Single replacements in a nanobody designed against a YCII-related domain

The target is a YCII-related domain-containing protein from Azospirillum baldaniorum.

Target sequence: MIWAIWCKDSGRAAAIRSQFGKDHSAYLTASPLPILMAGPLTGDDGEGSAGSLILVEADSRGAVEAFVSGDPFAVHGVWESFEVQAFRMSRKNL

Starting nanobody, numbered sequentially along the chain: DVQLVESGGGLVQPGGSLRLSCAASESTIRRYNIAWYRQGPGEQRELVAVIYIGGITEYADSVKGRFTISRDNAKNMVYLLMSNLRPEDTAVYYCNRSTNGPWGQGTQVTVSS

Backbone model:
Amino acid sequence: MIWAIWCKDSGRAAAIRSQFGKDHSAYLTASPLPILMAGPLTGDDGEGSAGSLILVEADSRGAVEAFVSGDPFAVHGVWESFEVQAFRMSRKNL
Amino acid sequence: DVQLVESGGGLVQPGGSLRLSCAASESTIRRYNIAWYRQGPGEQRELVAVIYIGGITEYADSVKGRFTISRDNAKNMVYLLMSNLRPEDTAVYYCNRSTNGPWGQGTQVTVSS
């Protein structure tokens, strides 16, 4: 099953996101869950960072929540919160 | 939307201990950074402790070594264990998401002989 993950940056993110960026990238690269896409959420002009959007395959919501909670961005408070929702890909144009 | 309710405050003597509780209205606490704040009489609200989504904790210097924040995701609870309490710890204590979302009523802690 595919799951959509919406992570919101904390008020501290602007100060520390670059500090943990390599660790975050390594975490995603080593992911035991297949990642279909991932990237930062930005302002309306495509600049800055407001959070992250990640699509993964996993067997349960619990597996997704455990995966997100282990991310260096979750561990070090770059993200303030996350939401998880089951997703069905009815259209793909990339 | 997460609703957080503080409890466990009271009157305690200097050197005493108290455990505050932060109950969430829904099983969502694991998806947020959660922090305790306090506000003394005539003072601004200050950060006391934070527990991040991944479980790392941070403390204000004034409470480091005396206070412990913890989270029980299964019970949807966050706790603040306060030890070796001092009169300057007297305040209303609030738990909140680290985004400074809506504030609850808080719980009063009074440290007095």

All structures are computed, and every effect on binding is a prediction from the modelled interface rather than a measurement.

The first trial makes G54E in CDR2 of the starting design, the initial reference, and predicted binding is greatly reduced. The nanobody's Gly54 lies in light contact with target Ser69, Ala74 and Val75, whereas the glutamate variant has no reliable pose. There may be too little room for a side chain against this helical surface.

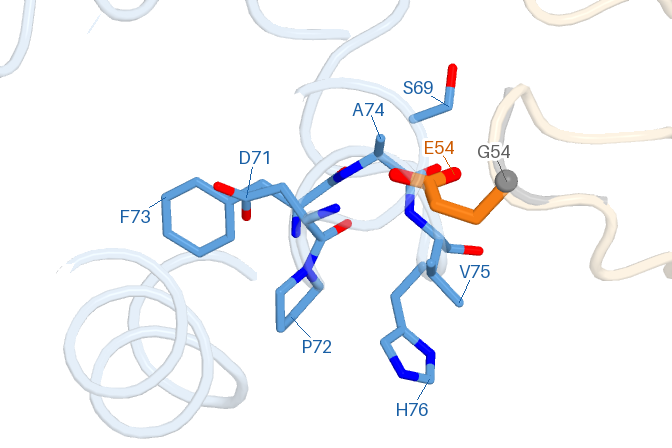
G54E is overlaid on the earlier design's pose, with the old residue in gray, the new in orange and target residues, including Ser69, Ala74 and Val75, in blue. In every panel, a dashed line is a polar contact in that particular model; the text follows the consensus of the predictions, so the two can differ.

Trial 2 tests R30Y in CDR1, which reduces predicted binding. Arg30 packs against the target's helical Glu65 and forms a salt bridge with it. Tyrosine hydrogen-bonds to Glu65 and packs against it and target Phe82, but cannot pair with its charge. Hydrogen bonds from binder Arg31 to the target Phe82 backbone and from binder Tyr32 to target Glu83 also disappear, so the cost may extend along the loop.

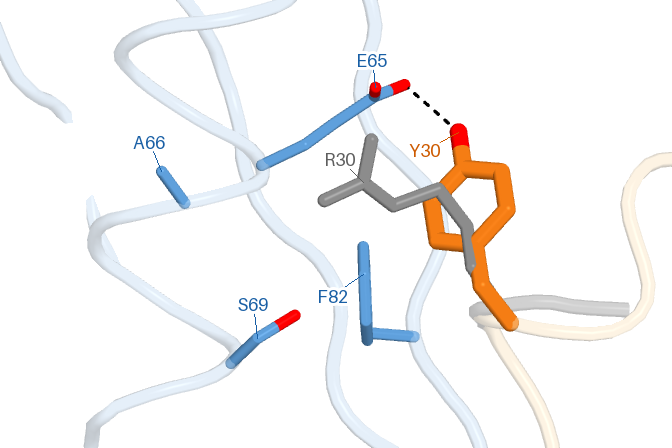
R30Y is shown with target Glu65, Ala66, Ser69 and Phe82.

With G54R in trial 3, predicted binding is sharply reduced. Glycine's glancing contacts with the target again give way to an unsettled pose. Since opposite charges fare alike, size or backbone geometry is a likelier cause than charge.

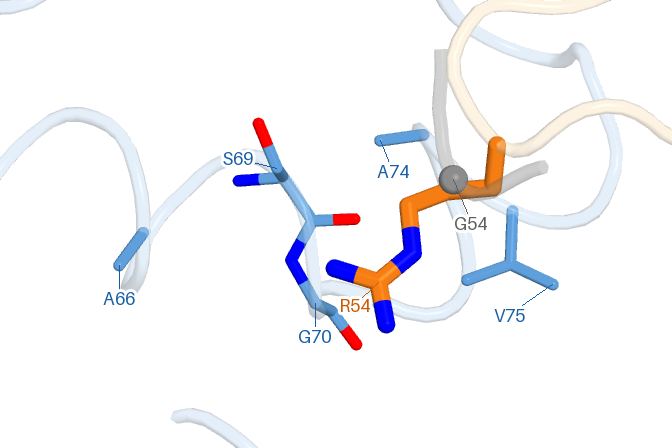
G54R is shown with target Ser69, Gly70, Ala74 and Val75.

S98G, a CDR3 replacement, leaves predicted binding essentially unchanged in trial 4. Ser98 only grazes target Glu80, and glycine makes no consistent contact, which suggests that this side chain contributes little. The reference keeps serine.

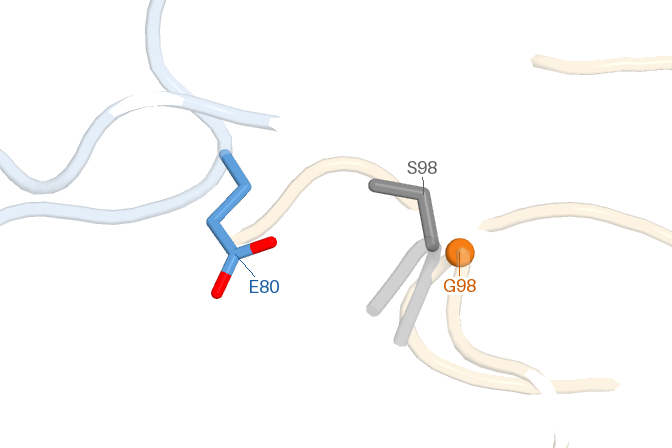
S98G is shown with target Glu80.

Trial 5 introduces G54F, and predicted binding is strongly reduced. Where glycine sits lightly against target Ala74 and Val75, phenylalanine yields no dependable pose. A hydrophobic ring appears to fit no better than a charged chain, despite these nonpolar neighbours.

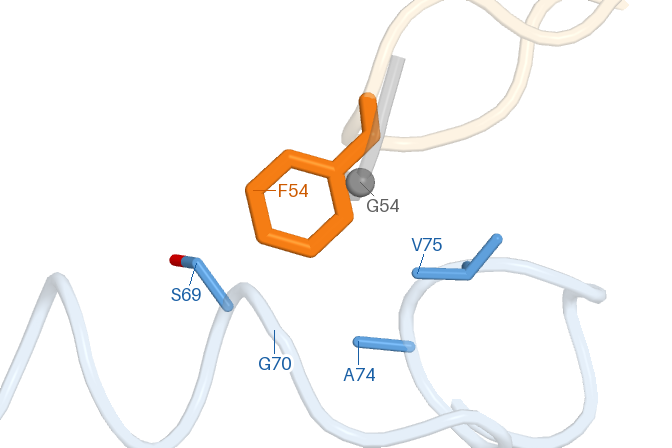
G54F is shown with target Ser69, Gly70, Ala74 and Val75.

In trial 6, N33G in CDR1 reduces predicted binding. Asn33 hydrogen-bonds to the backbone of target Trp79, packs against target Glu80 and shares a main-chain hydrogen bond with that residue. Glycine keeps only the main-chain bond. Binder Thr99 gains packing against target Ser10 and a hydrogen bond to Glu80, but these apparently do not compensate for the missing amide side chain.

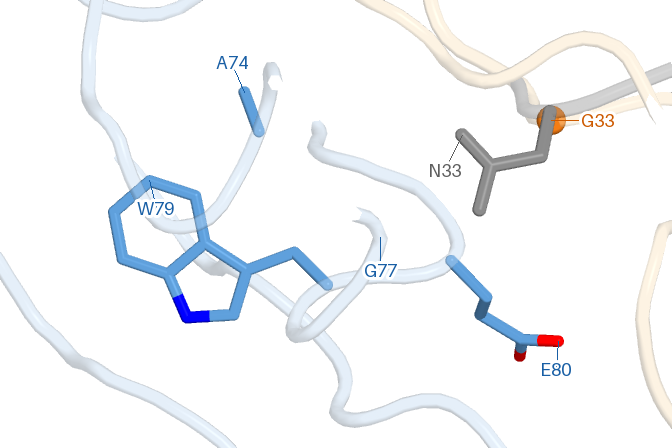
N33G is shown with target Ala74, Gly77, Trp79 and Glu80.

Trial 7 makes Y52F in CDR2, and predicted binding is improved. Tyr52 hydrogen-bonds to target Arg12 and packs against target Gly77. Phenylalanine lacks the hydroxyl and loses that bond, but packs more widely, against Arg12, Val75, His76 and Gly77. Broad ring contact seems to be worth more here than one polar interaction. This variant becomes the reference.

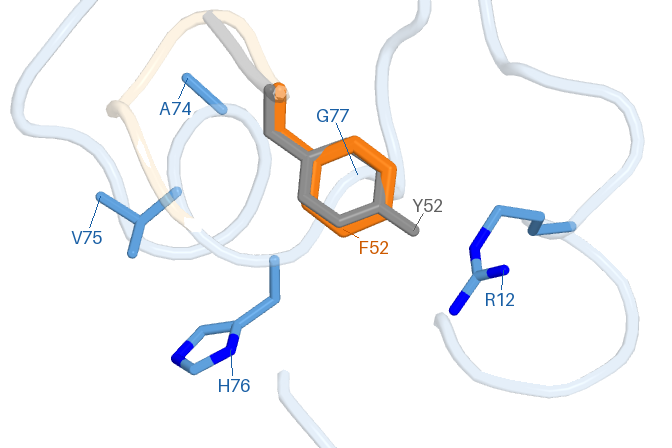
Y52F is shown with target Arg12, Val75, His76 and Gly77.

R31Y, added in trial 8, improves predicted binding. In CDR1, Arg31 forms a salt bridge with target Glu83, packs against target Phe82 and makes two hydrogen bonds to its backbone. Tyrosine keeps the packing and the main-chain bond, and both packs against and hydrogen-bonds to target Glu65. The salt bridge and the other bond to Phe82 are lost, as is the bond from binder Tyr32 to Glu83. A ring spanning the target's helix and strand plausibly outweighs these losses. The reference now carries R31Y+Y52F.

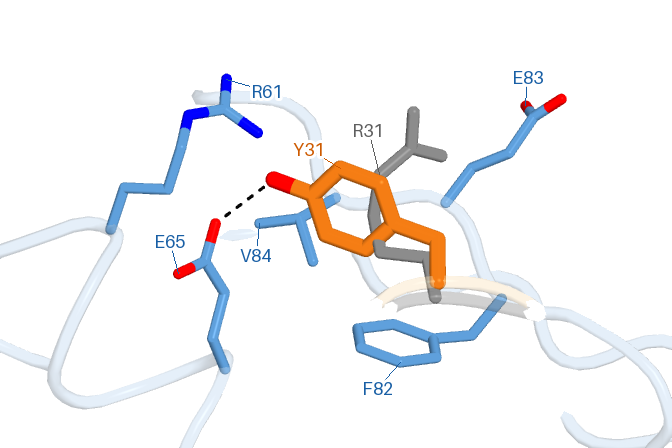
R31Y is shown with target Arg61, Glu65, Phe82 and Glu83.

Predicted binding is reduced by R30G in trial 9. Arginine's packing and salt bridge with target Glu65 vanish, leaving glycine in marginal contact with target Phe82. Together with the tyrosine variant, this suggests that position 30 benefits from a long, positively charged side chain.

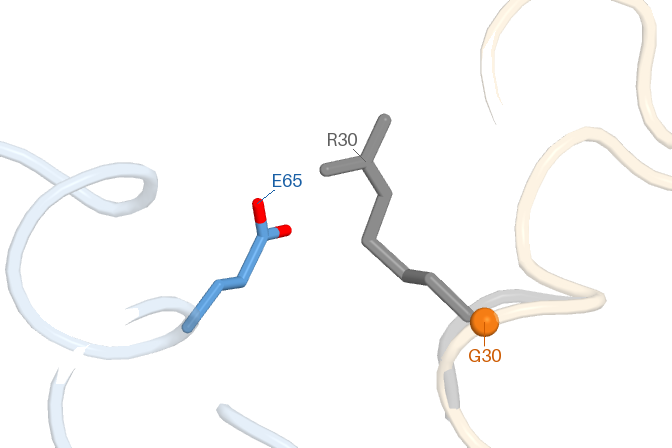
R30G is shown with target Glu65.

Trial 10 tests Y31L, and predicted binding is reduced. Leucine retains tyrosine's packing against target Glu65 and Phe82, along with the main-chain bond to Phe82. It cannot donate the hydrogen bond to Glu65, however, and binder Arg30 no longer packs against that residue. Hydrophobic contact alone seems an incomplete substitute for tyrosine.

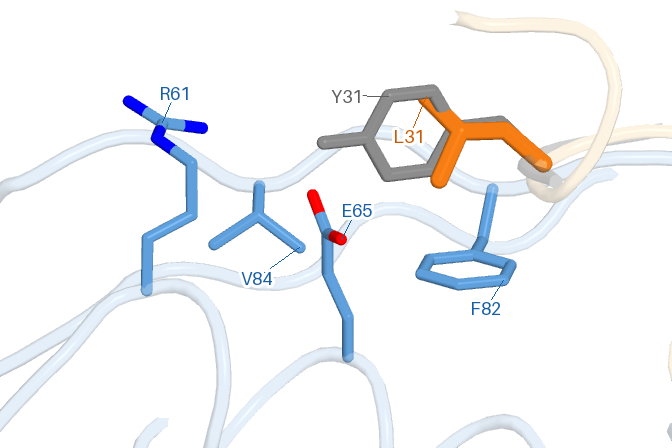
Y31L is shown with target Arg61, Glu65, Phe82 and Val84.

Y32R in CDR1 reduces predicted binding in trial 11. Tyr32 packs against Ser81 on the target strand, while arginine only brushes Ser81 and the adjacent Glu80, forming no salt bridge. Binder Tyr31 gains a hydrogen bond to target Arg61, but the loss of the flat ring against the strand appears to matter more.

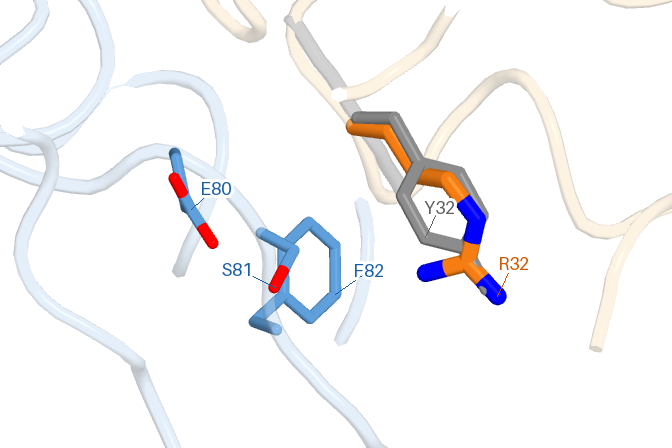
Y32R is shown with target Glu80, Ser81 and Phe82.

Under F52E in trial 12, predicted binding is greatly reduced. Phe52 covers target Arg12, Val75, His76 and Gly77, whereas no trustworthy pose emerges with glutamate. Although an acid could in principle pair with Arg12, this patch probably needs the nonpolar face of a ring.

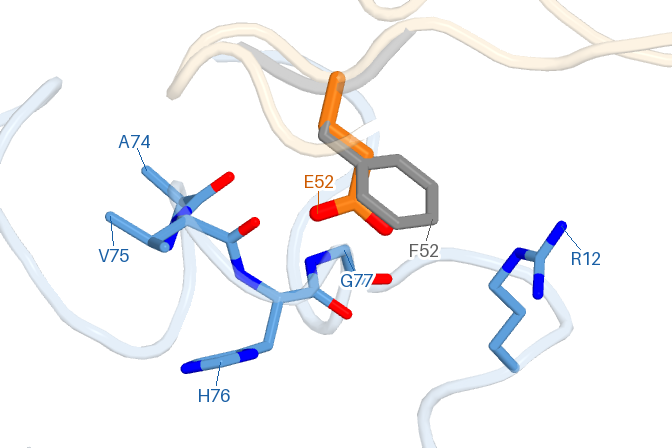
F52E is overlaid on the earlier design's pose, beside target Arg12, Val75, His76 and Gly77.

Trial 13 makes Y31I, which strongly reduces predicted binding. Isoleucine keeps the packing and main-chain bond with target Phe82, but loses both of tyrosine's interactions with target Glu65. Binder Arg30 also stops packing against Glu65. Isoleucine branches closer to the backbone than leucine and may be less able to reach the helix, which could account for the larger penalty.

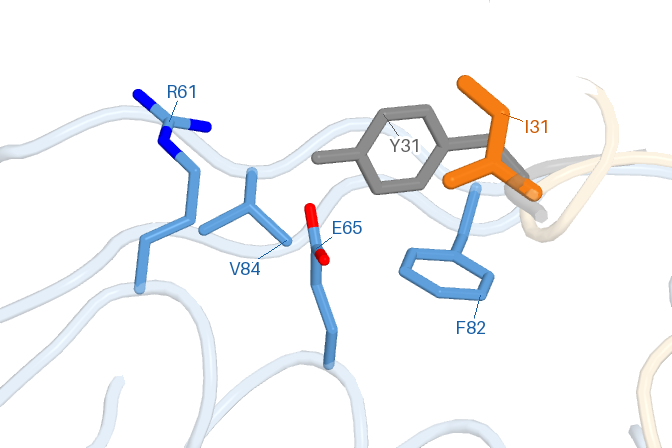
Y31I is shown with target Arg61, Glu65, Phe82 and Val84.

With Y31N in trial 14, predicted binding is reduced. Asparagine preserves the contacts with target Phe82 and adds a hydrogen bond to its backbone, but does not reach target Glu65 as tyrosine does. The extra bond, and the retained packing of binder Arg30, may explain why it costs less than isoleucine. Of the residues tried at position 31, only tyrosine both packs against Glu65 and hydrogen-bonds to it.

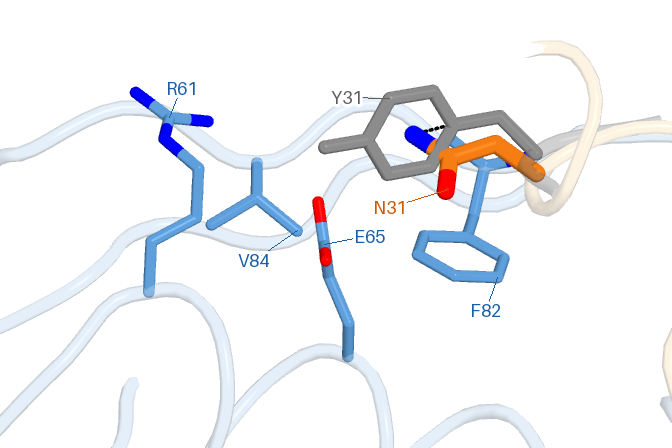
Y31N is shown with target Arg61, Glu65, Phe82 and Val84.

Trial 15 introduces I56G in CDR2, and predicted binding is improved. Ile56 packs against target Val75, whereas glycine forms a main-chain hydrogen bond with it. Nearby, binder Ile53 trades packing against target Ser69 for packing against target Trp79. Removing the branched side chain probably lets the loop settle closer to the end of the helix. The reference becomes R31Y+Y52F+I56G.

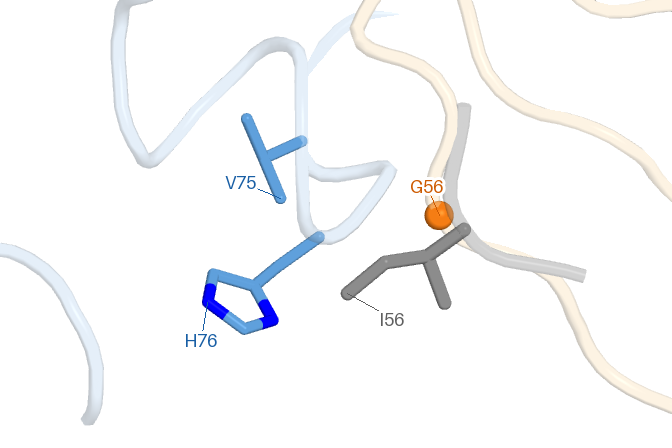
I56G is shown with target Val75 and His76.

G54T in trial 16 sharply reduces predicted binding. In the current reference, Gly54 shares a main-chain hydrogen bond with target Ala74, but the threonine variant has no well-defined pose. Even a modest side chain is poorly tolerated, consistent with a very close approach or a backbone conformation that favors glycine.

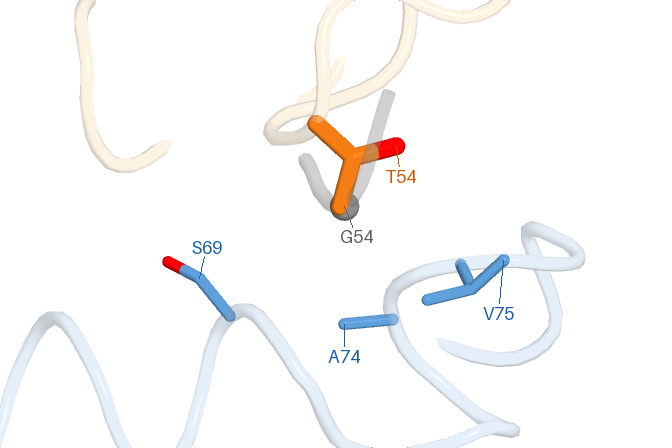
G54T is shown with target Ser69, Ala74 and Val75.

Predicted binding is greatly reduced by F52G in trial 17. The ring's packing against target Arg12, Val75, His76 and Gly77 disappears, and glycine makes no stable contact in its place. The main-chain bond between binder Gly56 and Val75 is lost too, suggesting that Phe52 helps hold the rest of CDR2 against the target.

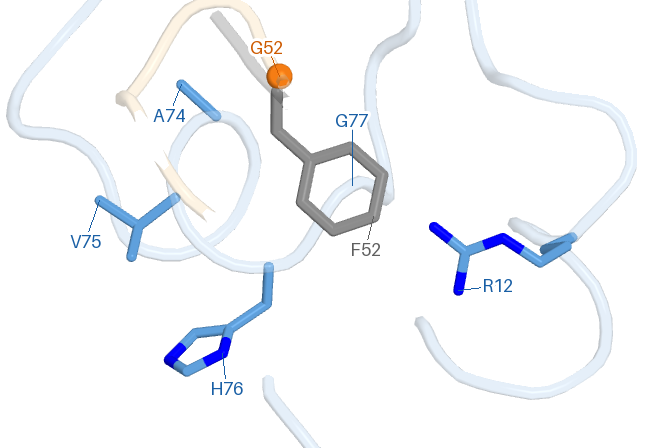
F52G is shown with target Arg12, Val75, His76 and Gly77.

Trial 18 tests I53W in CDR2, and predicted binding is strongly reduced. Ile53 packs between target Ala74, Trp79, Ser81 and Phe82. Tryptophan keeps these partners and adds target Val68 and Ser69, while binder Arg30 loses its packing against target Glu65. The contacts alone do not explain so large a drop, although the bulky ring may strain the fit.

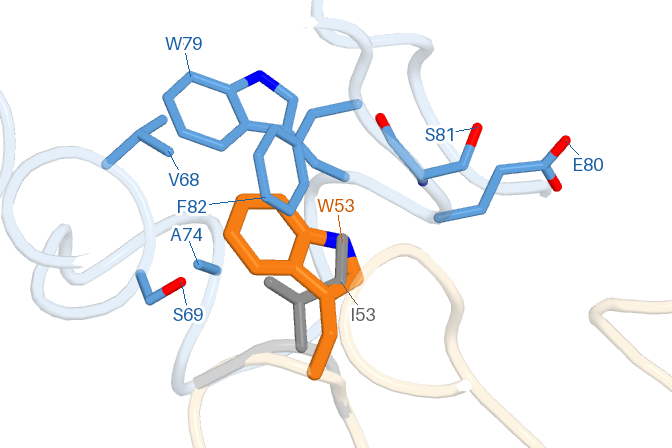
I53W is shown with target Val68, Ser69, Ala74, Trp79, Ser81 and Phe82.

The best design overall is R31Y+Y52F+I56G. Its predicted binding is greatly improved over the starting nanobody, and its interface is modelled with confidence.

Final sequence: DVQLVESGGGLVQPGGSLRLSCAASESTIRYYNIAWYRQGPGEQRELVAVIFIGGGTEYADSVKGRFTISRDNAKNMVYLLMSNLRPEDTAVYYCNRSTNGPWGQGTQVTVSS

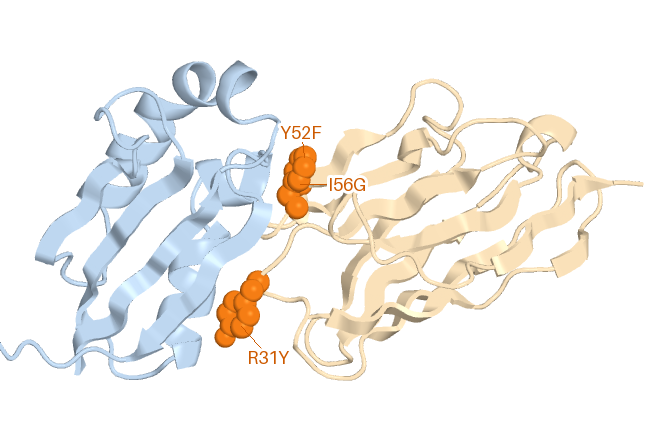
The final complex is shown with the target in pale blue, the nanobody in pale orange and the positions changed by R31Y+Y52F+I56G as orange spheres.

The predictions favor a binder that engages this target mainly through CDR1 and CDR2. In CDR1, they favor arginine at position 30 to pair with target Glu65, and tyrosine at 31 to hydrogen-bond to Glu65 while packing against target Phe82. Position 32 does better with tyrosine than arginine against target Ser81, and asparagine at 33 supplies a hydrogen bond to the target Trp79 backbone. Main-chain bonds from positions 31 and 33 tie the loop to the target strand.

In CDR2, the predictions favor a nonpolar aromatic ring at position 52, over target Arg12 and Val75 to Gly77, and a medium-sized hydrophobic side chain such as isoleucine at 53. Glycines at 54 and 56 allow main-chain bonds to target Ala74 and Val75. Binder Glu58 also forms a salt bridge with target Arg12 in the final model, though no trial tests its contribution.

The changes to avoid, on these predictions, are adding a side chain at 54, removing the ring at 52, enlarging 53 to tryptophan, and giving up the salt bridge at 30 or the hydrogen bond to Glu65 at 31. The modelled interface favors a close fit of rings and backbone over simply adding bulk or charge.